# Side-chain changes in a minibinder against an Xre/MbcA/ParS-like antitoxin protein

The target was an antitoxin Xre/MbcA/ParS-like toxin-binding domain-containing protein, possibly represented here by a single domain.

Target sequence: MVTMETAVHSKAKAGAGLKAAVAILDKWGTTGEQGAAILRVSRSTYARAKRRDPDWEVSLDTDQLTRISLVLNIHSALRVIFDNPENLYGFMQMENHNDFFNGRTPLDVIAQGDIVSLYETFRRIDALRGARW

Its binding site was mostly helical, with alanines, leucines and aromatic residues set among charged and polar side chains, and it took in a short stretch of loop. The binder was a helical protein of 71 residues.

Starting binder sequence: SLKYLTIEEILAKLMSMSDEDFEEMLPAIKASWGKSEEERKAILAEFKAKFPDAPNFVYVIVEILGEDPNQ

Folding the sequences together gives this model.
């Protein structure tokens, strides 16, 4: 069971993670509706994550925290693969003919909102890091 | 690592971020505001050197939130 002090620190960590994930999703060209579905947060929470408040505290469940982590790790993998911001943030909007994406954009795939699509997208992008390095 | 992480392992890494890492994360973010890309990269590199065992998503948080010129 989380103590009151630990709960406060966890909410602040969750807030920072959520704000970073929302910022990344916006850079990928995600609409607020799509981003809320990807992270399983309300549209109002998604919008509030954009406010200038790095100390913002929010309560998120295990599934939401996992989704945030997957978004952050997709970005980290893309950062390794691509040298410039246009490709780094544009990759998610480019049609991808890999068997998994099958002509869809990675953003279209994760916007379905299920955790499996998000996880598998991460795994496929992460595998590209090995091919480049 | 070559090991693929399960969803549970990803969550464990998120929840394992120490209070010390968090306490240093916010200053690093704020120090990055208004800086050039090269300066922000140097701040992130210094943070990585200080916390080399931090989960990768912590470095992403510092990078992304440090880019906001209006925070």
């Amino acid at each position: 069971m989380v103590t009151m002090e630990t709960a406060v620190h966890s909410k602040a960590k969750a807030g920072a993670g959520l704000k970073a994930a929302v910022a990344i999703l916006d850079k990928w060209g995600t609409t607020g509706e799509q981003g809320a579905a990807i992270l399983r947060v309300s549209r109002s929470t998604y919008a509030r994550a954009k406010r200038r408040d790095p100390d913002w505290e929010v309560s998120l469940d295990t599934d939401q925290l996992t989704r945030i982590s997957l978004v952050l790790n997709i970005h980290s993998a893309l950062r390794v693969i691509f040298d410039n911001p246009e490709n780094l943030y544009g990759f998610m909007q480019m049609e991808n003919h890999n068997d998994f994406f099958n002509g869809r954009t990675p953003l279209d795939v994760i916007a379905q909102g299920d955790i499996v699509s998000l996880y598998e997208t991460f795994r496929r992008i992460d595998a590209l890091r090995g091919a480049r390095w | 690592s070559l090991k693929y992480l399960t969803i549970e392992e990803i969550l464990a890494k998120l929840m394992s971020m120490s209070d010390e890492d968090f306490e240093e994360m916010l200053p690093a973010i704020k120090a990055s505001w208004g800086k050039s890309e090269e300066e922000r990269k140097a701040i992130l590199a210094e943070f990585k050197a200080k916390f080399p065992d931090a989960p990768n998503f912590v470095y992403v948080i510092v990078e992304i939130l440090g880019e906001d010129p209006n925070q």

Each candidate was made from the template, meaning the best design up to that point, and compared with it. All structures and binding effects here were computed, and experiments might show something different.

## 1. I7E/L11F/F57W

With I7E/L11F/F57W, computed binding stayed about level, and the starting design remained the template. In binder helix 1, F11 kept the contact with target T62 and added target L65, but E7 brought a negative charge near target D63. In helix 4, W57 lay against target L72 as the phenylalanine had. Extra packing and charge repulsion may have cancelled out.

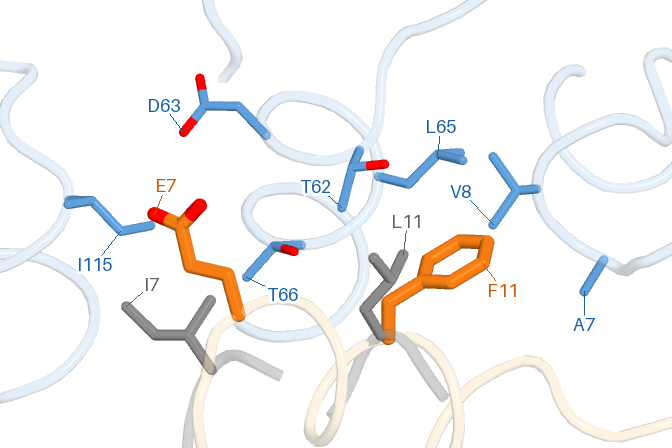
L11F and I7E near target T62, D63, L65 and T66, with old side chains in gray, new ones in orange and target residues in blue. Each close-up shows one of several predicted models, with close polar atoms joined by dashes; some don't hold up in repeat predictions, and the text doesn't count them.

## 2. I64E

I64E was predicted to diminish binding greatly. The isoleucine, in binder helix 4, had rested against target A20, I24 and H75. Glutamate instead formed a salt bridge with target K27 and a hydrogen bond to target Y89, while binder E67 lost its own bridge to that lysine. The new polar contacts apparently could not make up for the lost hydrophobic packing.

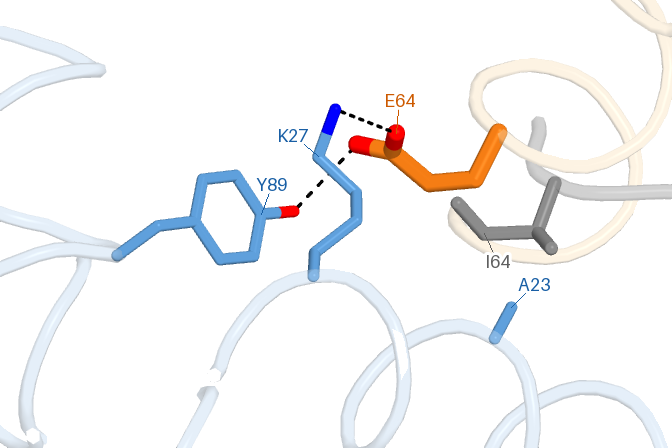
I64E beside target A23, K27 and Y89, with the old binder superimposed on the new pose.

## 3. I64Y/L65F

Computed binding fell steeply with I64Y/L65F. These helix 4 neighbors had together covered target A16, K19, A20, I24 and H75. With both made aromatic, the binder could not be placed reliably. The rings may have been too bulky for such a close approach between helices, though neither was tested alone.

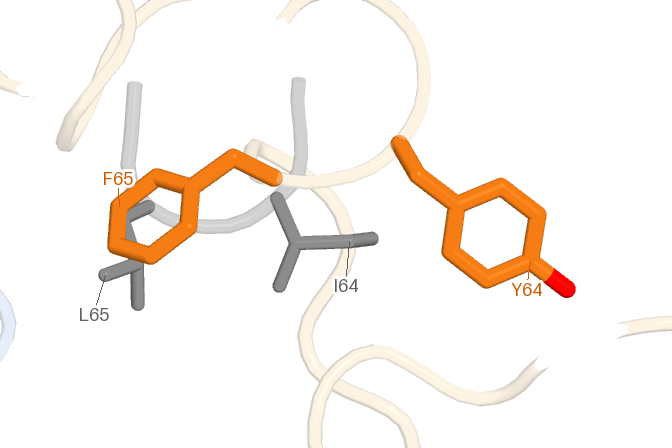
I64Y and L65F, with the old binder overlaid on the new pose and no target residue near enough to draw.

## 4. T6S/I64F

The pair T6S/I64F was computed to be unfavorable. Binder F64 kept the isoleucine's partners and also reached target A23, K27 and Y89, yet binder I61 and L65 both lost contact with target A20. The ring may have gained its contacts at its neighbors' expense. In the binder's N-terminal loop, S6 gave up only a marginal contact with target Y119.

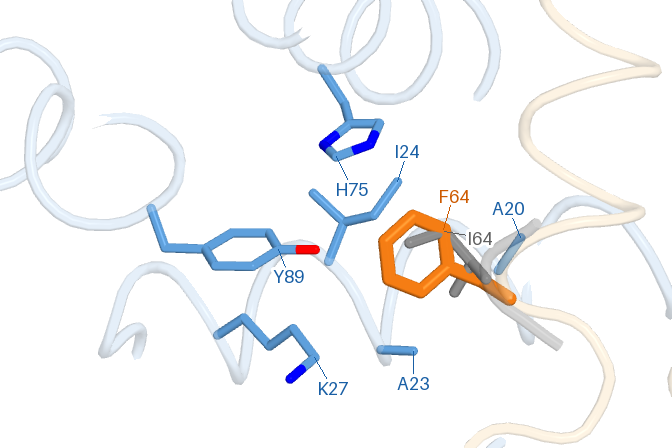
I64F among target A20, A23, I24, K27, H75 and Y89.

## 5. Y4L/I10Q/A12E

Y4L/I10Q/A12E lowered computed binding. In binder helix 1, Q10 traded packing against target Y119 for hydrogen bonds to target S69 and N73. Binder L4 still met target R123, and position 12 had no stable partner before or after. Elsewhere, binder L11, V60 and I61 each lost some packing, which may have outweighed the additions, but no single change could be blamed.

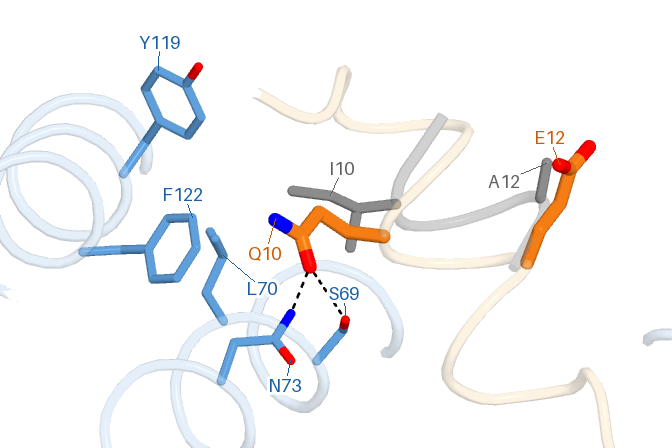
I10Q and A12E, shown with target S69, L70, N73, Y119 and F122.

## 6. I61A

I61A alone was computed to be highly unfavorable. From helix 4, the isoleucine had reached target A16, G17, A20 and L72, whereas alanine left the binder's placement uncertain. Glycine and alanine leave room on a helix surface for a partner's side chain, and a methyl group was probably too small to fill it.

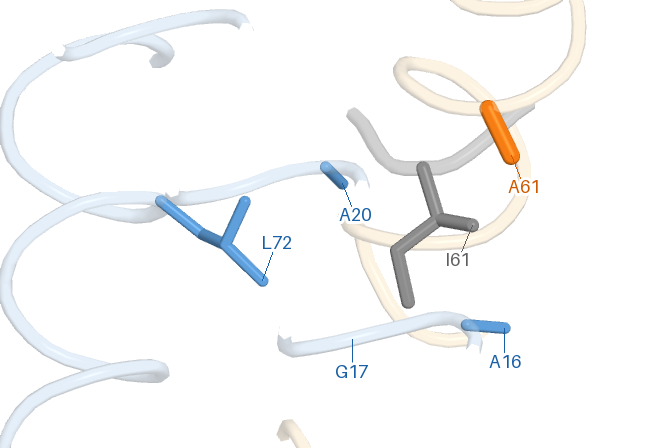
I61A opposite target A16, G17, A20 and L72.

## 7. I61F/E67D

I61F/E67D was predicted to diminish binding severely. No dependable arrangement of the complex emerged, so the new contacts were unknown. Phenylalanine may have overfilled the space binder I61 had occupied beside target G17, and the shorter aspartate may have struggled to keep binder E67's salt bridge to target K27.

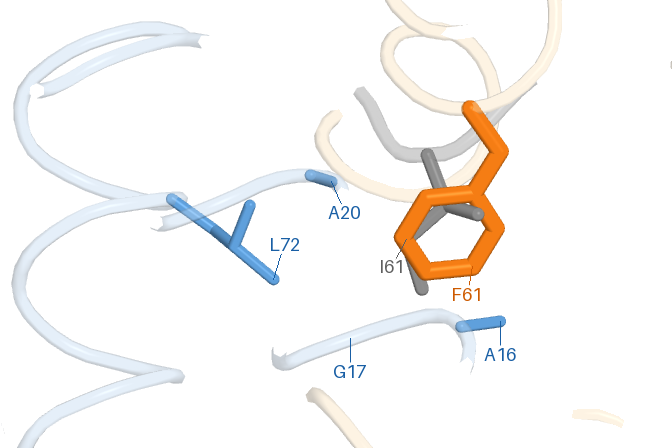
I61F with target A16, G17, A20 and L72.

## 8. S1N/L14F/I64E

For S1N/L14F/I64E, computed binding went far down, and the binder's position became uncertain. Binder S1 had made no lasting contact, L14 had leaned on target L65, and I64 had covered target A20, I24 and H75. Since I64E had been very unfavorable alone, this candidate said little about the other two changes.

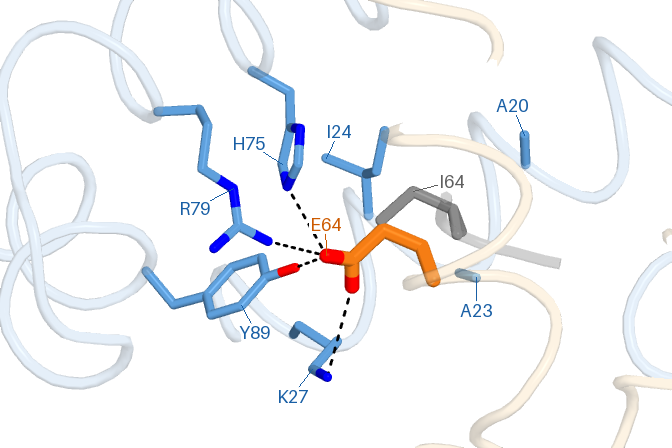
I64E amid target A20, I24, K27, H75 and Y89.

## 9. L14Y/F57I

L14Y/F57I was predicted to boost binding greatly, and this candidate became the template. In binder helix 1, Y14 lay against target S69, where leucine had met target L65. In helix 4, I57 kept the contact with target L72. Tyrosine may suit that partly polar surface, and a compact aliphatic side chain may fit the target leucine more easily than a ring. The modest contact differences did not explain the size of the gain or show which change supplied it.

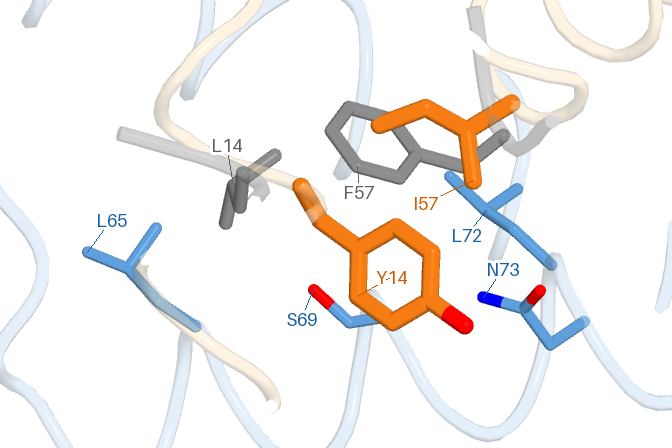
L14Y and F57I alongside target L65, S69, L72 and N73.

## 10. M15R/N56L

Computed binding dropped sharply with M15R/N56L. In binder helix 1, M15 had only grazed target L65, and arginine formed a hydrogen bond to target T62. Binder position 56, in helix 4, skimmed target S76 both before and after. These contacts offered no clear reason for the loss.

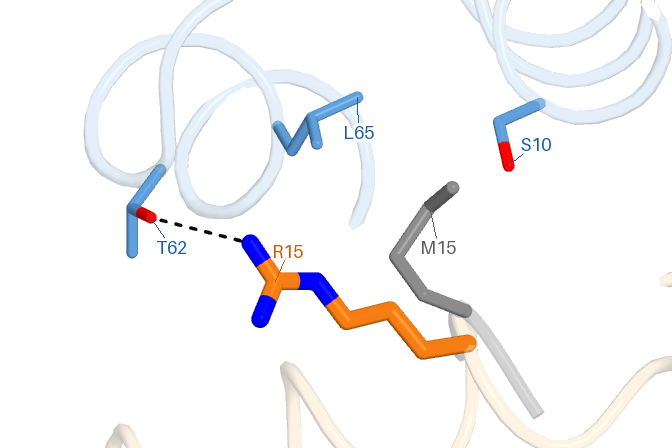
M15R near target S10, T62 and L65.

## 11. L2V/E63K

The combination L2V/E63K was computed to be strongly unfavorable. In binder helix 4, E63 had made a hydrogen bond to target H75 and a salt bridge with target R79. Lysine lost both and put a positive charge beside the arginine. That reversal was a plausible cause, although shortening binder L2 also removed its packing against target D126, leaving a faint contact with target A131.

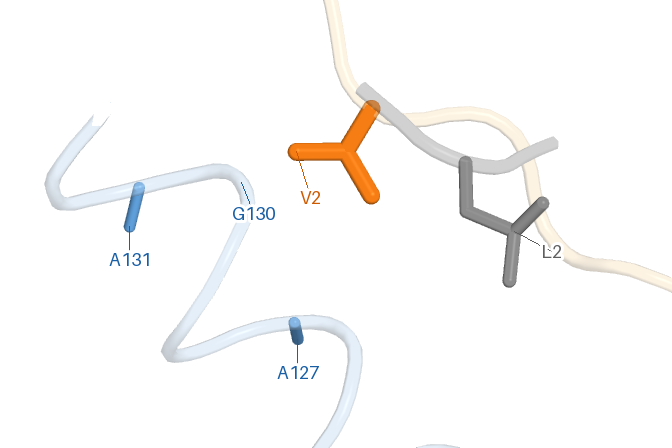
L2V near target A127, G130 and A131, with the old binder superimposed on the new pose.

## 12. L5Y/D19S

L5Y/D19S left predicted binding essentially unchanged and was not kept. In the binder's N-terminal loop, Y5 retained the backbone hydrogen bond to target Y119 and added packing against target F122. In helix 2, S19 hydrogen-bonded to target H9 but lacked the aspartate's salt bridge to target K13. The gains and losses seemed to balance.

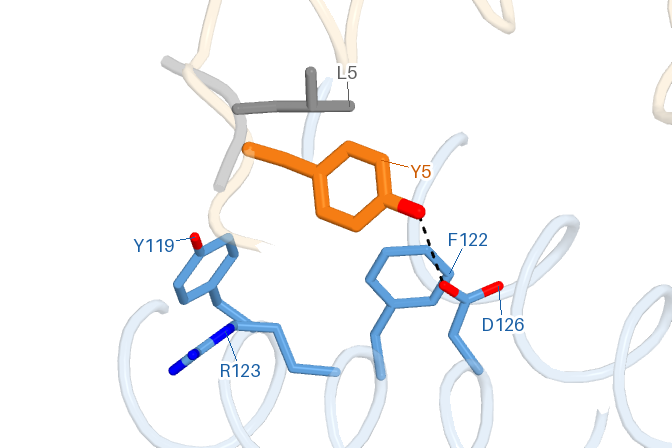
L5Y beside target Y119, F122, R123 and D126.

## 13. L5A

Computed binding went up with L5A, which was carried forward. Binder position 5 bonded to target Y119 through the backbone, so alanine preserved the interaction, and binder Y14 gained a contact with target I68. Trimming the leucine may have let the binder settle more comfortably. However, the same I68 contact had appeared in candidate 12 without a net benefit, so it was at best a partial explanation.

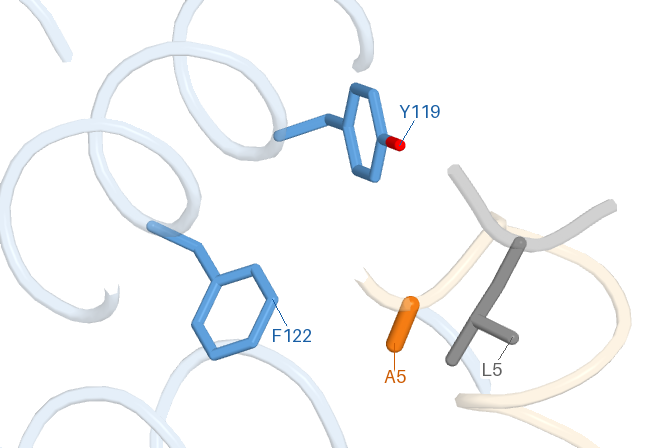
L5A next to target Y119 and F122.

## 14. M15S/I61V

M15S/I61V was predicted to diminish binding. Binder V61 still met target A16, A20 and L72 but no longer reached G17. Binder S15 lost the methionine's light touch on target L65, and binder Y14 came away from target I68. The result fitted a need for isoleucine's full length at position 61, though the serine may have contributed.

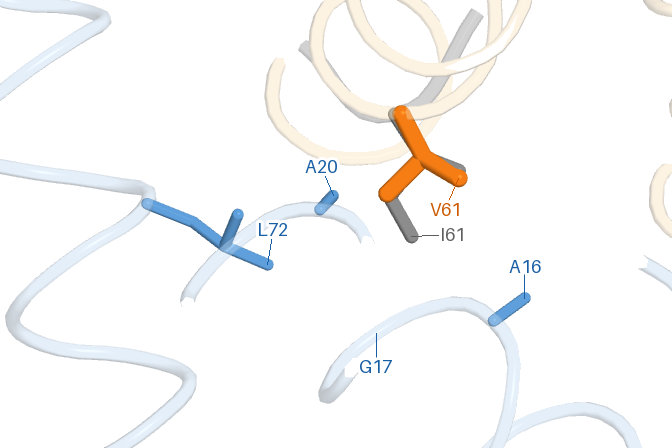
I61V facing target A16, G17, A20 and L72.

## 15. L11R/Q71K

With L11R/Q71K, computed binding went down. Binder L11 had lain across target T62 and L65, and arginine kept only the threonine contact. Binder Y14 again lost target I68. Because the binder's last residue had no stable partner in either form, the likelier cause was putting a charge where leucine had met leucine.

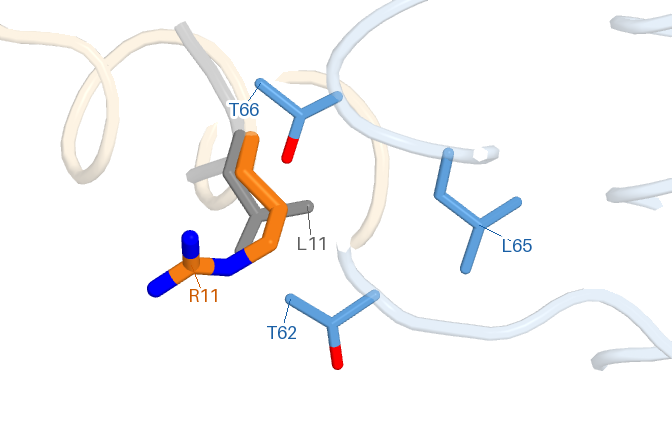
L11R with target T62, L65 and T66.

## 16. Y4R/I57N/I61L

Y4R/I57N/I61L was computed to be very unfavorable. Binder R4 lost the tyrosine's contact with target R123, the polar N57 scarcely reached target L72, and L61 retained only target A16. The backbone hydrogen bond from binder A5 to target Y119 also disappeared. Any of these losses could have mattered. Leucine's reduced packing suggested that branching, as well as size, counted at position 61.

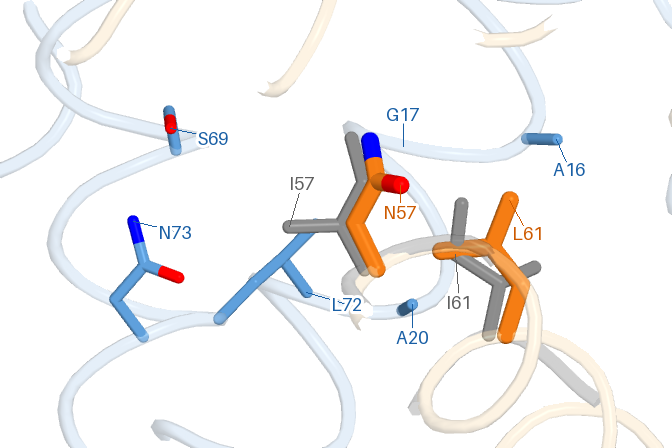
I61L and I57N, shown with target A16, G17, A20 and L72.

## 17. I7P/I10Q/P27N

I7P/I10Q/P27N was predicted to boost binding and gave the new template. The binder shifted on the target. Where binder I7 had met only target Y119, proline contacted target L70, N73, Y119 and F122 and made a backbone hydrogen bond to target S69. It thus took over much of the role of binder I10, whose replacement, glutamine, hydrogen-bonded to target N73. Binder E8 gained a hydrogen bond to target Y119 as binder A5 lost its own, and position 27 in helix 2 still had no regular partner.

I10Q had also been part of the unfavorable candidate 5. Its value may therefore depend on proline covering the hydrophobic patch, though no variant separated these changes.

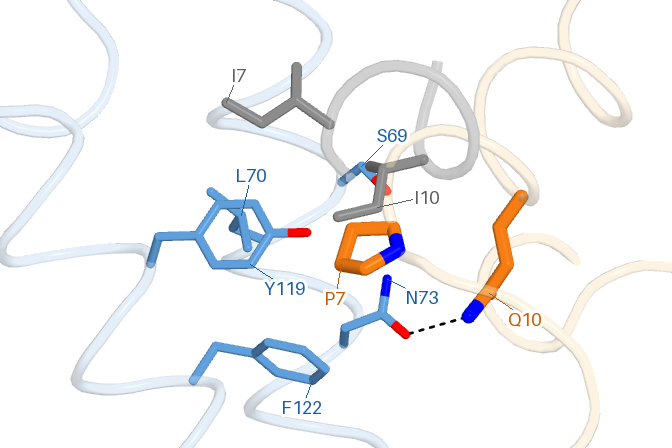
I7P and I10Q against target S69, L70, N73, Y119 and F122, with the old binder overlaid on the new pose.

## 18. L11Y/L65W

Computed binding declined with L11Y/L65W. Binder Y11 kept its contact with target L65 and added target S69. Binder W65 held on to target A16, K19 and P54 but lost A20, while binder L26 came off target P54 and D55. As in candidate 4, a large ring on helix 4 may have disturbed the surrounding fit.

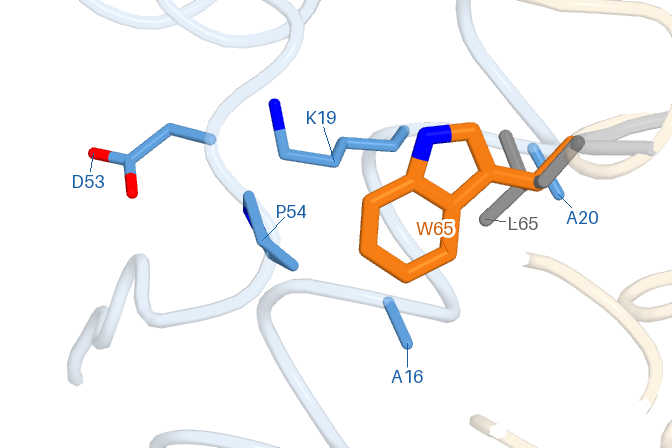
Binder L65W among target A16, K19, A20, D53 and P54.

## 19. E67Y

E67Y was computed to be roughly neutral, so the template kept its glutamate. In the binder's C-terminal loop, tyrosine replaced the salt bridge to target K27 with a glancing contact. That bridge probably contributed little, as is common for ion pairs exposed to water.

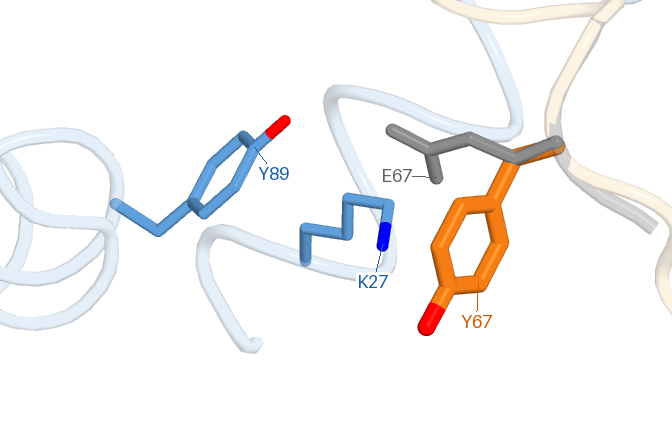
E67Y near target K27 and Y89.

## The best design and what the target favors

Candidate 17 ranked highest, with predicted binding far above that of the start and a confidently modelled interface. It carried L5A/I7P/I10Q/L14Y/P27N/F57I.

Final binder sequence: SLKYATPEEQLAKYMSMSDEDFEEMLNAIKASWGKSEEERKAILAEFKAKFPDAPNIVYVIVEILGEDPNQ

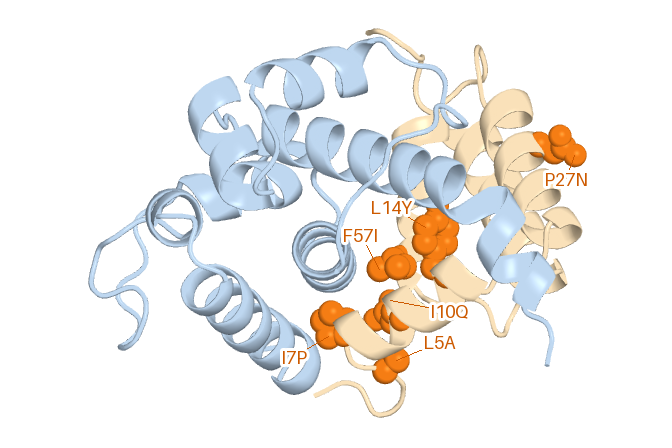
The final complex, with the target in pale blue, the binder in pale orange and side chains that differ from the start as orange spheres.

The predictions favored an aliphatic face on binder helix 4, made of I57, V60, I61, I64 and L65, against the target surface around A16, G17, A20, I24, L72 and H75. Isoleucine suited positions 61 and 64, where every candidate carrying another residue fared worse. Beside that face, the preferred designs kept an acidic E63 opposite target H75 and R79, whereas the charge at binder position 67 was dispensable.

On binder helix 1, the predictions favored P7 against target L70, Y119 and F122, together with a hydrogen-bonding Q10, a hydrophobic residue at 11, and Y14 in combination with I57. A small side chain sufficed at binder position 5. Binder F22, L26 and W33 also lined the interface but were never varied. The predictions argued against shrinking position 61, charging position 64, placing a positive charge near target R79, and putting aromatic rings at binder positions 61, 64 or 65, even when a ring touched more of the target.